# Design review: a nanobody against a Streptomyces ATP-binding protein

The surface covered by this nanobody, on an ATP-binding protein from Streptomyces, consisted of an exposed β-strand edge, the loop leading into it and a neighboring helix. Hydrophobic side chains lay between strand and helix, while the strand's other face was polar and partly basic.

Target sequence: MAHGPRAPREARRIARGVLEEAWRVGGETVDAMLLVVSELVTNAVEHARPHLSLRLHREHADRRIWISLTDGGPAAREGAWTASCAADEHGRGMAVIAALSAAHGTSTHPDGRATHWACLRTPA

Starting nanobody: QVQLVESGGGSVQAGGSLRLSCAASGSLSRFQGMAWFRQAPGKGREGVAVIGGGTSYADAVKGRFTISQDNAKNTLYLQMNSLKPEDTAMYYCAASNSFIIYLDGVFLPEMDYWGQGTQVTVSS

This is the structural model for those sequences.
């Protein structure tokens, strides 16, 4: 898979299979989760260093799904995520994630990688 | 505790075949994904094959290796055909509580549980 503009579409397609087919998540909830997937992957493709992995985790006890993306940290332009958030699509993407999520955040790792995550609730 | 135990490693001549097995201490259905990784001397651990909502393979092993699992036996397999000396490595079974999508073809070692490994040596 290329670190390029097709990654969000491919990520959505694979994630849809997991959510709908394997986990049987309902329609409107799936759409919200896939929008979060799209925004996380798009931000990383445009502004972060490789390599990219998307993690989907289901918590049955609390009816929650965690969506996280780990990337290689900000690209050569320091603050690429922040600069875009101040200007345009990244600001909109983070606002979309915040609106759809019960919680979201970013963690940095000692090796320079970063993980961007969101938690969404599933209906009973 | 989750325990993963590999077996089936050994020495074989180039062109030969081996089948690795990984026995889990509990049901494989509790994991969202399983994988084989390998580590050659002096190198980092690299992903070989992943299963969980489908299968994916590193380019170096495509067409030669097959990952599969048998839920009734709680066992993950790696069938390795047409072995080459560069396949010489310690092979590790790994499992994740989460579904992991590797978006740029590099399988980073982000799994939650790891076996102790089984050695595969391919002589010319």
């Amino acid at each position: 898979m290329a670190h390029g503009p097709r990654a969000p579409r491919e990520a959505r397609r694979i994630a849809r299979g997991v959510l709908e087919e394997a986990w049987r998540v309902g329609g409107e909830t799936v759409d919200a989760m896939l929008l979060v997937v799209s925004e996380l992957v798009t931000n990383a493709v445009e502004h972060a260093r490789p390599h990219l992995s998307l993690r989907l985790h289901r918590e049955h006890a609390d009816r929650r799904i965690w969506i996280s993306l780990t990337d290689g940290g900000p690209a050569a332009r320091e603050g690429a995520w922040t600069a875009s958030c101040a200007a345009d699509e990244h600001g909109r993407g983070m606002a979309v994630i915040a609106a759809l999520s019960a919680a979201h955040g970013t963690s940095t790792h000692p090796d320079g990688r970063a993980t961007h995550w969101a938690c969404l609730r599933t209906p009973a | 505790q989750v325990q993963l135990v590999e077996s089936g490693g050994g020495s074989v001549q180039a062109g030969g075949s081996l089948r690795l097995s990984c026995a889990a201490s509990g049901s494989l259905s509790r994991f969202q994904g399983m994988a084989w990784f390998r580590q050659a001397p002096g190198k980092g651990r690299e992903g070989v094959a992943v299963i969980g909502g489908g299968t994916s393979y590193a380019d170096a092993v495509k067409g030669r290796f097959t990952i599969s699992q048998d839920n009734a036996k709680n066992t993950l397999y790696l069938q390795m055909n047409s072995l080459k000396p560069e396949d010489t490595a310690m092979y590790y079974c790994a499992a994740s509580n989460s579904f992991i999508i590797y978006l740029d073809g590099v399988f980073l070692p982000e799994m939650d549980y790891w076996g102790q490994g089984t050695q595969v040596t391919v002589s010319s």

All structures here were modeled, and each verdict on binding is a prediction drawn from them, with nothing measured. Numbering is sequential along each chain and follows no antibody scheme.

At the start, the binder's CDR3 ran alongside the target strand, with F99, I101 and L103 making backbone hydrogen bonds to target L56, L54 and L52, respectively. Their side chains faced the hydrophobic strip, while polar CDR3 residues met target H51, S53, R55, H57 and R113.

## 1. S96→D + I101→W + L108→T

Given S96→D + I101→W + L108→T, predicted binding dropped below that of the starting design, which remained the running best. Binder W101 kept the backbone pairing with target L54 and the contact with I14, but lost isoleucine's packing against L54, perhaps because the indole was too bulky.

Binder D96 replaced a hydrogen bond to target R55 with a salt bridge. That arginine also gained a bridge to binder E110, while losing its bridge to D112 and its hydrogen bond to S98. Binder T108 gave up only a glancing contact with target H51. No single substitution could be blamed.

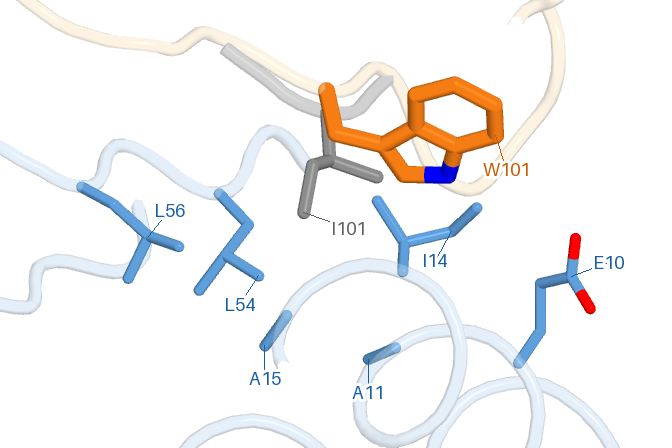
Binder I101→W near target I14, L54 and L56, with the old side chain in gray, the new one in orange and target residues in blue. Each close-up shows one of several predicted models, with close polar atoms joined by dashes; the discussion ignores those that don't recur across predictions.

## 2. I101→T

Carrying I101→T, the nanobody was predicted to be a far weaker binder than the running best. Isoleucine had rested against target I14 and L54, whereas the threonine variant could not be placed reliably. Threonine is also β-branched, but it is smaller and bears a hydroxyl, so it probably suited this hydrophobic site poorly.

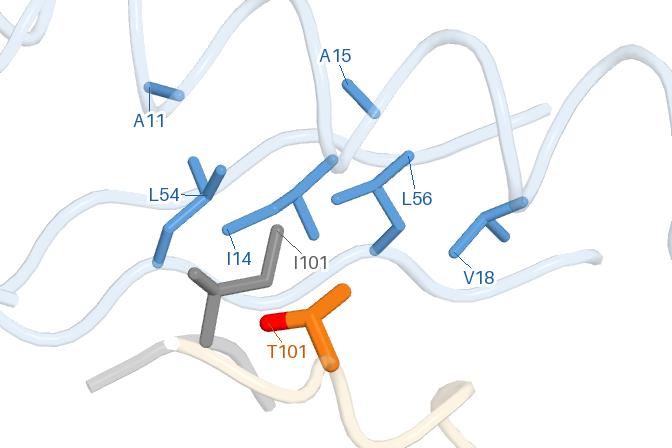
Binder I101→T with target I14, V18, L54 and L56.

## 3. N97→L + S98→T + F99→M

Given N97→L + S98→T + F99→M, the model expected greatly diminished binding. In the running best, the backbone of binder N97 hydrogen-bonded to target H57, S98 bonded to target R55 and H57, and F99 lay against target V18. The variant yielded no trustworthy complex. Loss of the aromatic ring or crowding at position 98 may have contributed, but neither was tested alone.

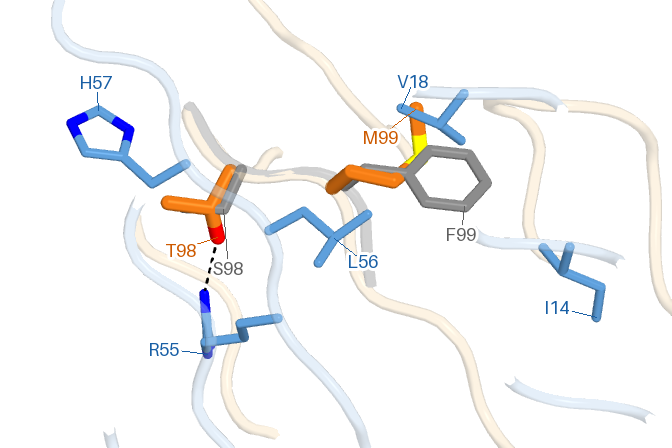
Binder F99→M and S98→T beside target V18, R55, L56 and H57.

## 4. M34→V + F99→Y + I101→F

With M34→V + F99→Y + I101→F, predicted binding rose, and this variant became the running best. Binder Y99 kept the contact with target V18 and also reached W23. Binder F101 added target V18 to the existing packing on I14 and L54. Both retained their backbone pairing, and binder position 34 made no lasting contact before or after.

Hydrogen bonds from binder Q32 to target W23 and from binder S96 to target R55 disappeared. Fuller coverage of the helix plausibly outweighed those losses, although the gain belonged to the substitutions as a group.

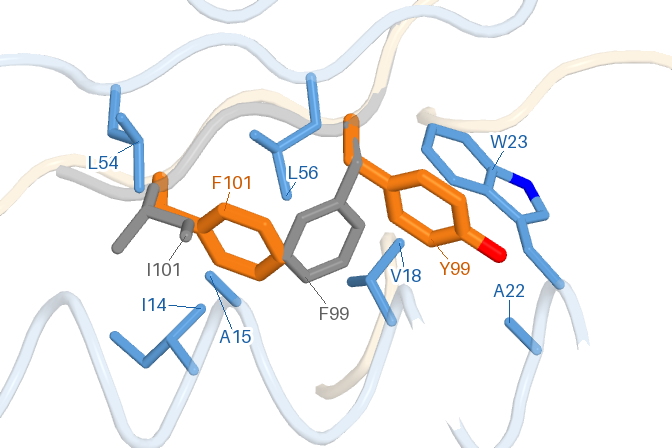
Binder I101→F and F99→Y with target I14, V18, W23 and L54.

## 5. L103→I + V106→Y + E110→Y

Carrying L103→I + V106→Y + E110→Y, the nanobody was computed to bind far more weakly than the running best, and its position on the target became uncertain. Binder L103 had nestled among target A11, V41 and L52, and V106 had touched target H51. Binder E110 had hydrogen-bonded to target S53 and R55 and formed a salt bridge with R113. Tyrosine could not supply that charge, and a β-branched isoleucine might have fitted the leucine site badly, but the cause remained unresolved.

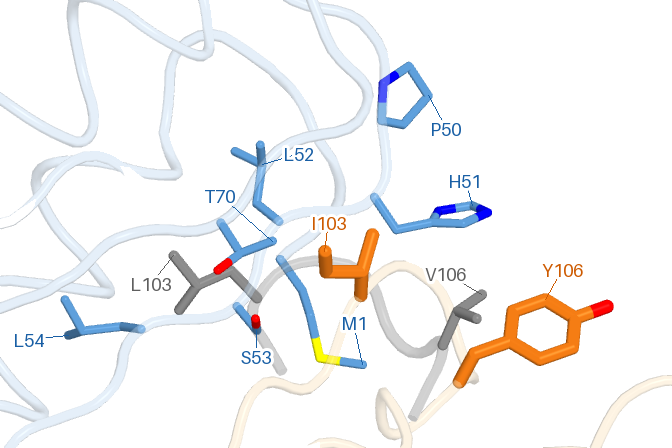
Binder L103→I and V106→Y, with the variant laid onto the earlier design's pose, near target P50, H51, L52 and L54.

## 6. G53→Y

Given G53→Y, the model expected improved binding, and the substitution was carried forward. The glycine, in the binder's CDR2, had made no persistent contact. Tyrosine lay against G17, V18 and A22 of the target helix and hydrogen-bonded to target E21 and the G17 backbone.

A helix glycine leaves a shallow patch that a flat ring can cover. This lone substitution probably helped by adding that patch to the interface at no cost to the CDR3 contacts.

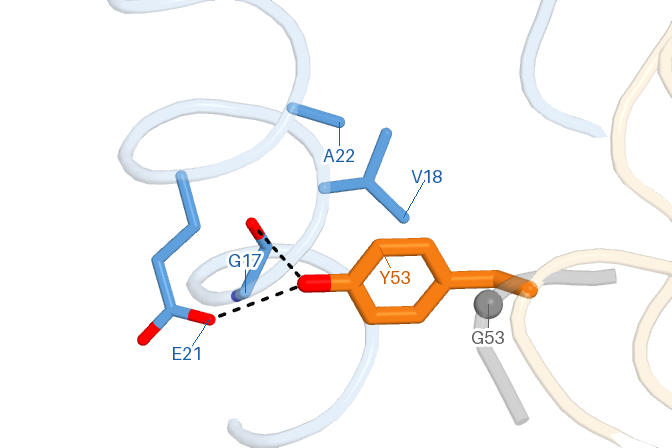
Binder G53→Y with target G17, V18, E21 and A22.

## 7. V106→E

Modeled binding, given V106→E, dropped, so the running best kept its valine. Either side chain packed against target H51, and the only other change was added packing between binder D104 and target H3. The contacts did not clearly explain the decline, though partly burying a carboxylate without a hydrogen bond may have been costly.

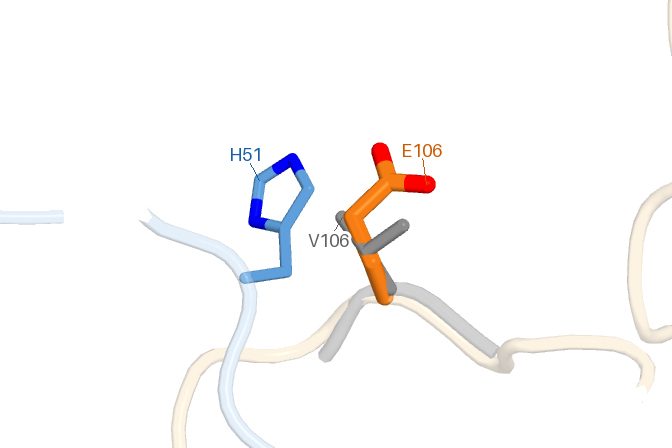
Binder V106→E beside target H51.

## 8. D112→L

Carrying D112→L, the nanobody was predicted to be a weaker binder than the running best. Binder D112 had formed a salt bridge with target R55, whereas leucine found no stable partner. Losing the charge pair was the likely cause, and aspartate was retained.

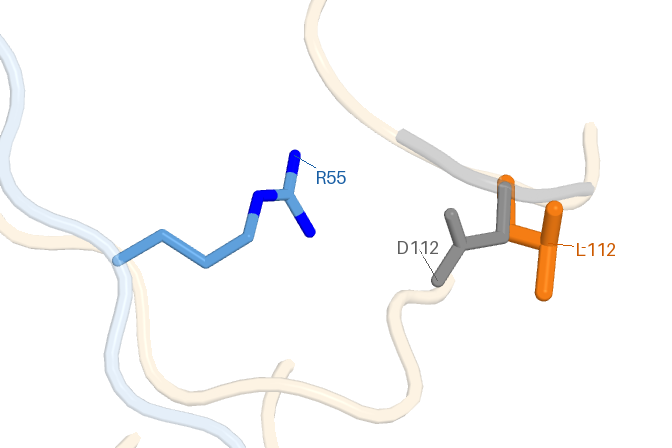
Binder D112→L beside target R55.

## 9. G52→S + G54→I + V106→E

Given G52→S + G54→I + V106→E, the model expected stronger binding, and the variant became the running best. In the binder's CDR2, I54 reached target I14, which glycine had not, while S52 remained without a steady contact. Binder E106 packed against target H51 and this time also hydrogen-bonded to it.

Because V106→E alone had been unfavorable, the gain seemed to depend on the CDR2 changes, most plausibly the added hydrophobic contact with the helix.

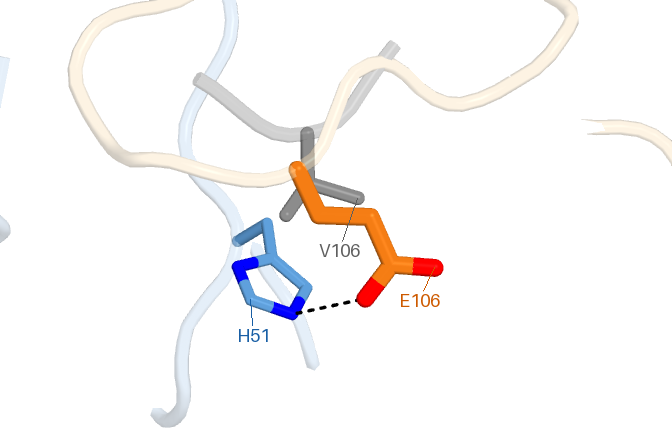
Binder V106→E with target H51.

## 10. E106→V

With the reversion E106→V, predicted binding stayed about level, and the running best kept E106. Valine preserved the packing against target H51 but lost the hydrogen bond. That bond therefore appeared to bring little net benefit, which pointed again to the CDR2 pair as the source of the preceding gain.

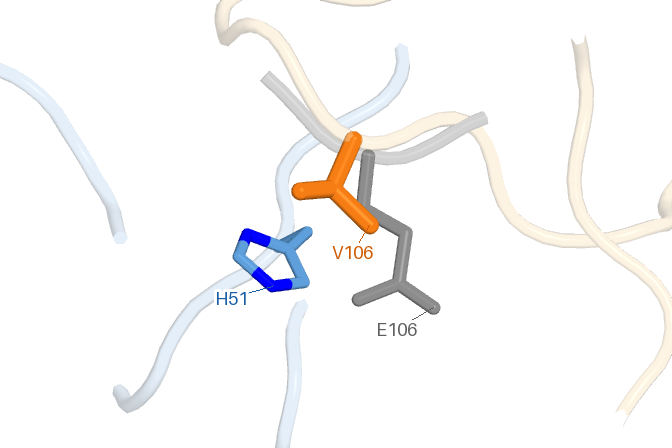
Binder E106→V beside target H51.

## 11. S98→E + Y102→I + D112→G

Carrying S98→E + Y102→I + D112→G, the nanobody was expected to bind more weakly than the running best. Binder E98 formed a salt bridge with target R55 but gave up serine's hydrogen bonds to R55 and H57, and binder G112 lost the original bridge. Binder I102 only grazed target L52, where tyrosine had rested on S53.

Nearby contacts also shifted: binder S96 let go of target R55, and binder L103 of target V41, while binder D104 and L108 made new hydrogen bonds involving the backbone. The relocated salt bridge apparently did not compensate for the combined losses.

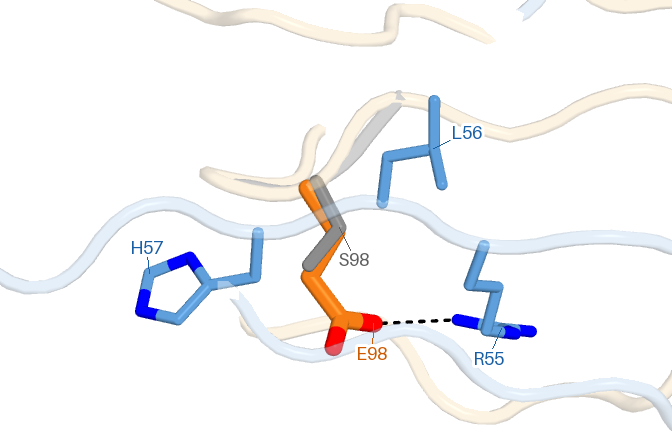
Binder S98→E with target R55, L56 and H57.

## 12. Y53→F + Y99→S + G105→P

Given Y53→F + Y99→S + G105→P, the model expected sharply diminished binding and settled on no dependable arrangement. Binder F53 lacked the hydroxyl for bonding to target G17 and E21, and S99 lacked the ring that had covered target V18 and W23. Binder G105 had scarcely brushed target M1, but proline could have restricted the shape of CDR3. Any of these might have contributed.

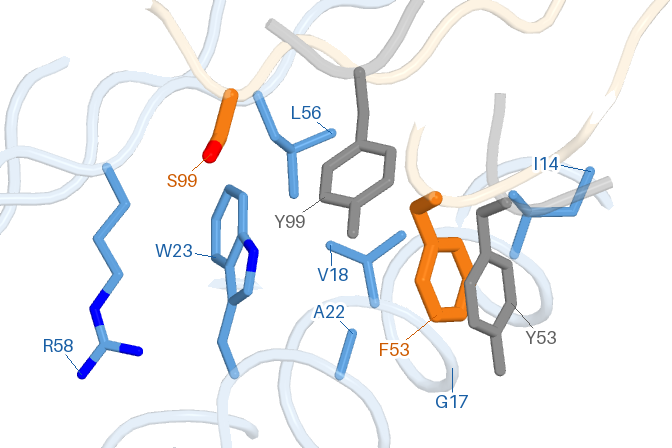
Binder Y53→F and Y99→S near target G17, V18, A22 and W23.

## 13. F101→Y

Computed binding, given F101→Y, held roughly level, so F101 stayed. Phenylalanine had contacted target I14, V18, L54 and L56. Tyrosine kept the backbone pairing but lay against target E10, A11 and I14.

Elsewhere, binder Y99, L103 and L108 gained packing on target A22, S53 and H51, respectively. Binder Y53 lost its bond to target G17, and L103 its contact with target A11. The hydroxyl seemed to be accommodated by a rearrangement whose gains and losses balanced.

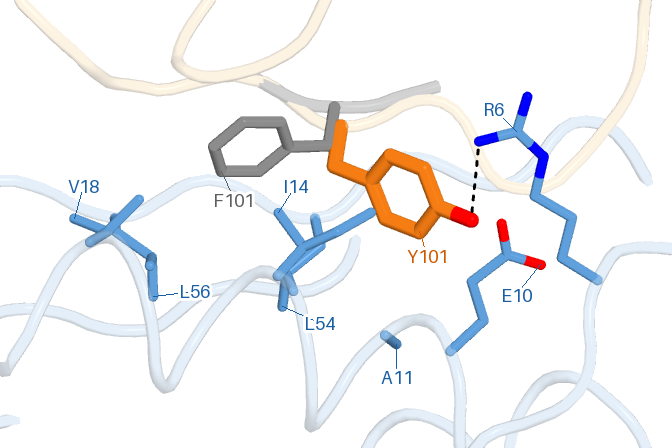
Binder F101→Y among target E10, A11, I14, V18 and L54.

## 14. Y99→G

Carrying Y99→G, the nanobody was predicted to bind less well than the running best. Glycine kept the backbone bond to target L56 but lost the packing on V18 and W23. Binder Y53 now engaged target W23 and abandoned G17 and E21. The ring at position 99 thus appeared both to cover the helix and to help keep Y53 in place.

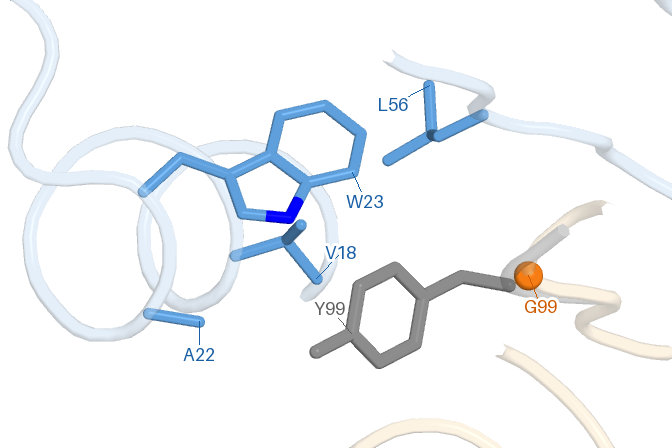
Binder Y99→G with target V18, A22, W23 and L56.

## 15. Y53→F + I54→G + Y99→F

Given Y53→F + I54→G + Y99→F, the model expected diminished binding. Binder F53 still covered the helix, touching target G17, V18, E21 and A22, but without tyrosine's hydrogen bonds. Binder G54 lost the contact with target I14. Since F99 reproduced the contacts of Y99, the CDR2 changes were the likelier cause, though their shares could not be separated.

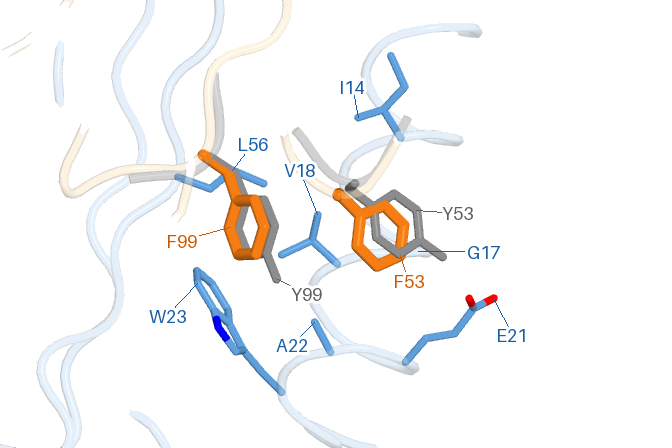
Binder Y99→F and Y53→F with target G17, V18, E21 and W23.

## 16. L28→I + N97→K + F101→I

With L28→I + N97→K + F101→I, predicted binding stayed about the same, and the running best was unchanged. Binder position 28 had no regular contact with the target in either form. Binder K97 only skimmed target H57, losing the backbone hydrogen bond. Binder I101 kept its strand pairing, but its packing narrowed to target I14. The contacts did not explain why these losses were tolerated.

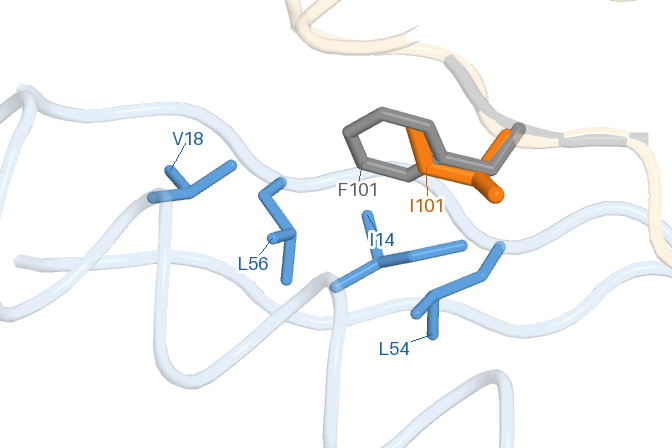
Binder F101→I with target I14, V18, L54 and L56.

## The final design

The best design overall was variant 9, which carried M34→V + G52→S + G53→Y + G54→I + F99→Y + I101→F + V106→E. It was predicted to bind far better than the starting nanobody, and its interface was modeled with confidence.

Final nanobody: QVQLVESGGGSVQAGGSLRLSCAASGSLSRFQGVAWFRQAPGKGREGVAVISYITSYADAVKGRFTISQDNAKNTLYLQMNSLKPEDTAMYYCAASNSYIFYLDGEFLPEMDYWGQGTQVTVSS

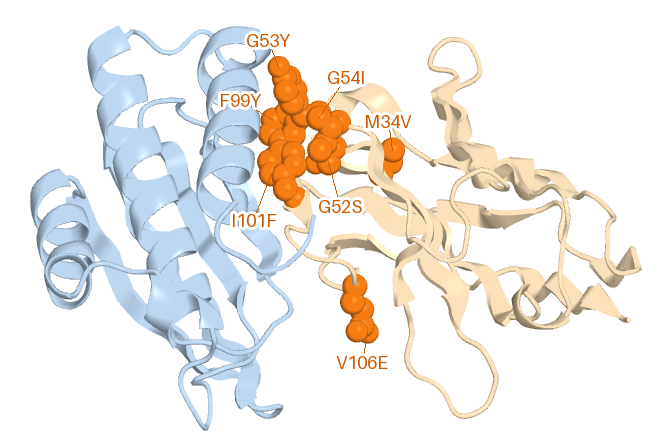
The whole final complex, with the target in pale blue, the binder in pale orange and side chains that differ from the start as orange spheres.

## What this target wants from a binder

The predictions favored a CDR3 that paired with target L52, L54 and L56 and turned hydrophobic side chains toward the helix. That meant tyrosine or phenylalanine at binder position 99, and phenylalanine at 101, with tyrosine or isoleucine tolerated. Leucine at 103 completed the row, although it was never varied alone.

They also favored extending the interface onto the helix through CDR2. Tyrosine at binder position 53, offering both a ring and a hydroxyl, was the clearest single gain, and isoleucine at 54 probably added to it.

On the polar face, the favored designs kept binder S98 against target R55 and H57, and the acidic D112 and E110 against target R55 and R113, respectively. Only D112 was tested in isolation. Binder position 106 accepted valine or glutamate once the final CDR2 was in place.

The predictions argued against a small polar residue at binder position 101, removal of the ring at 99 and loss of the charge at 112. Tryptophan at 101, proline at 105 and tyrosine at 110 also warranted caution, though each appeared only in combination with other substitutions.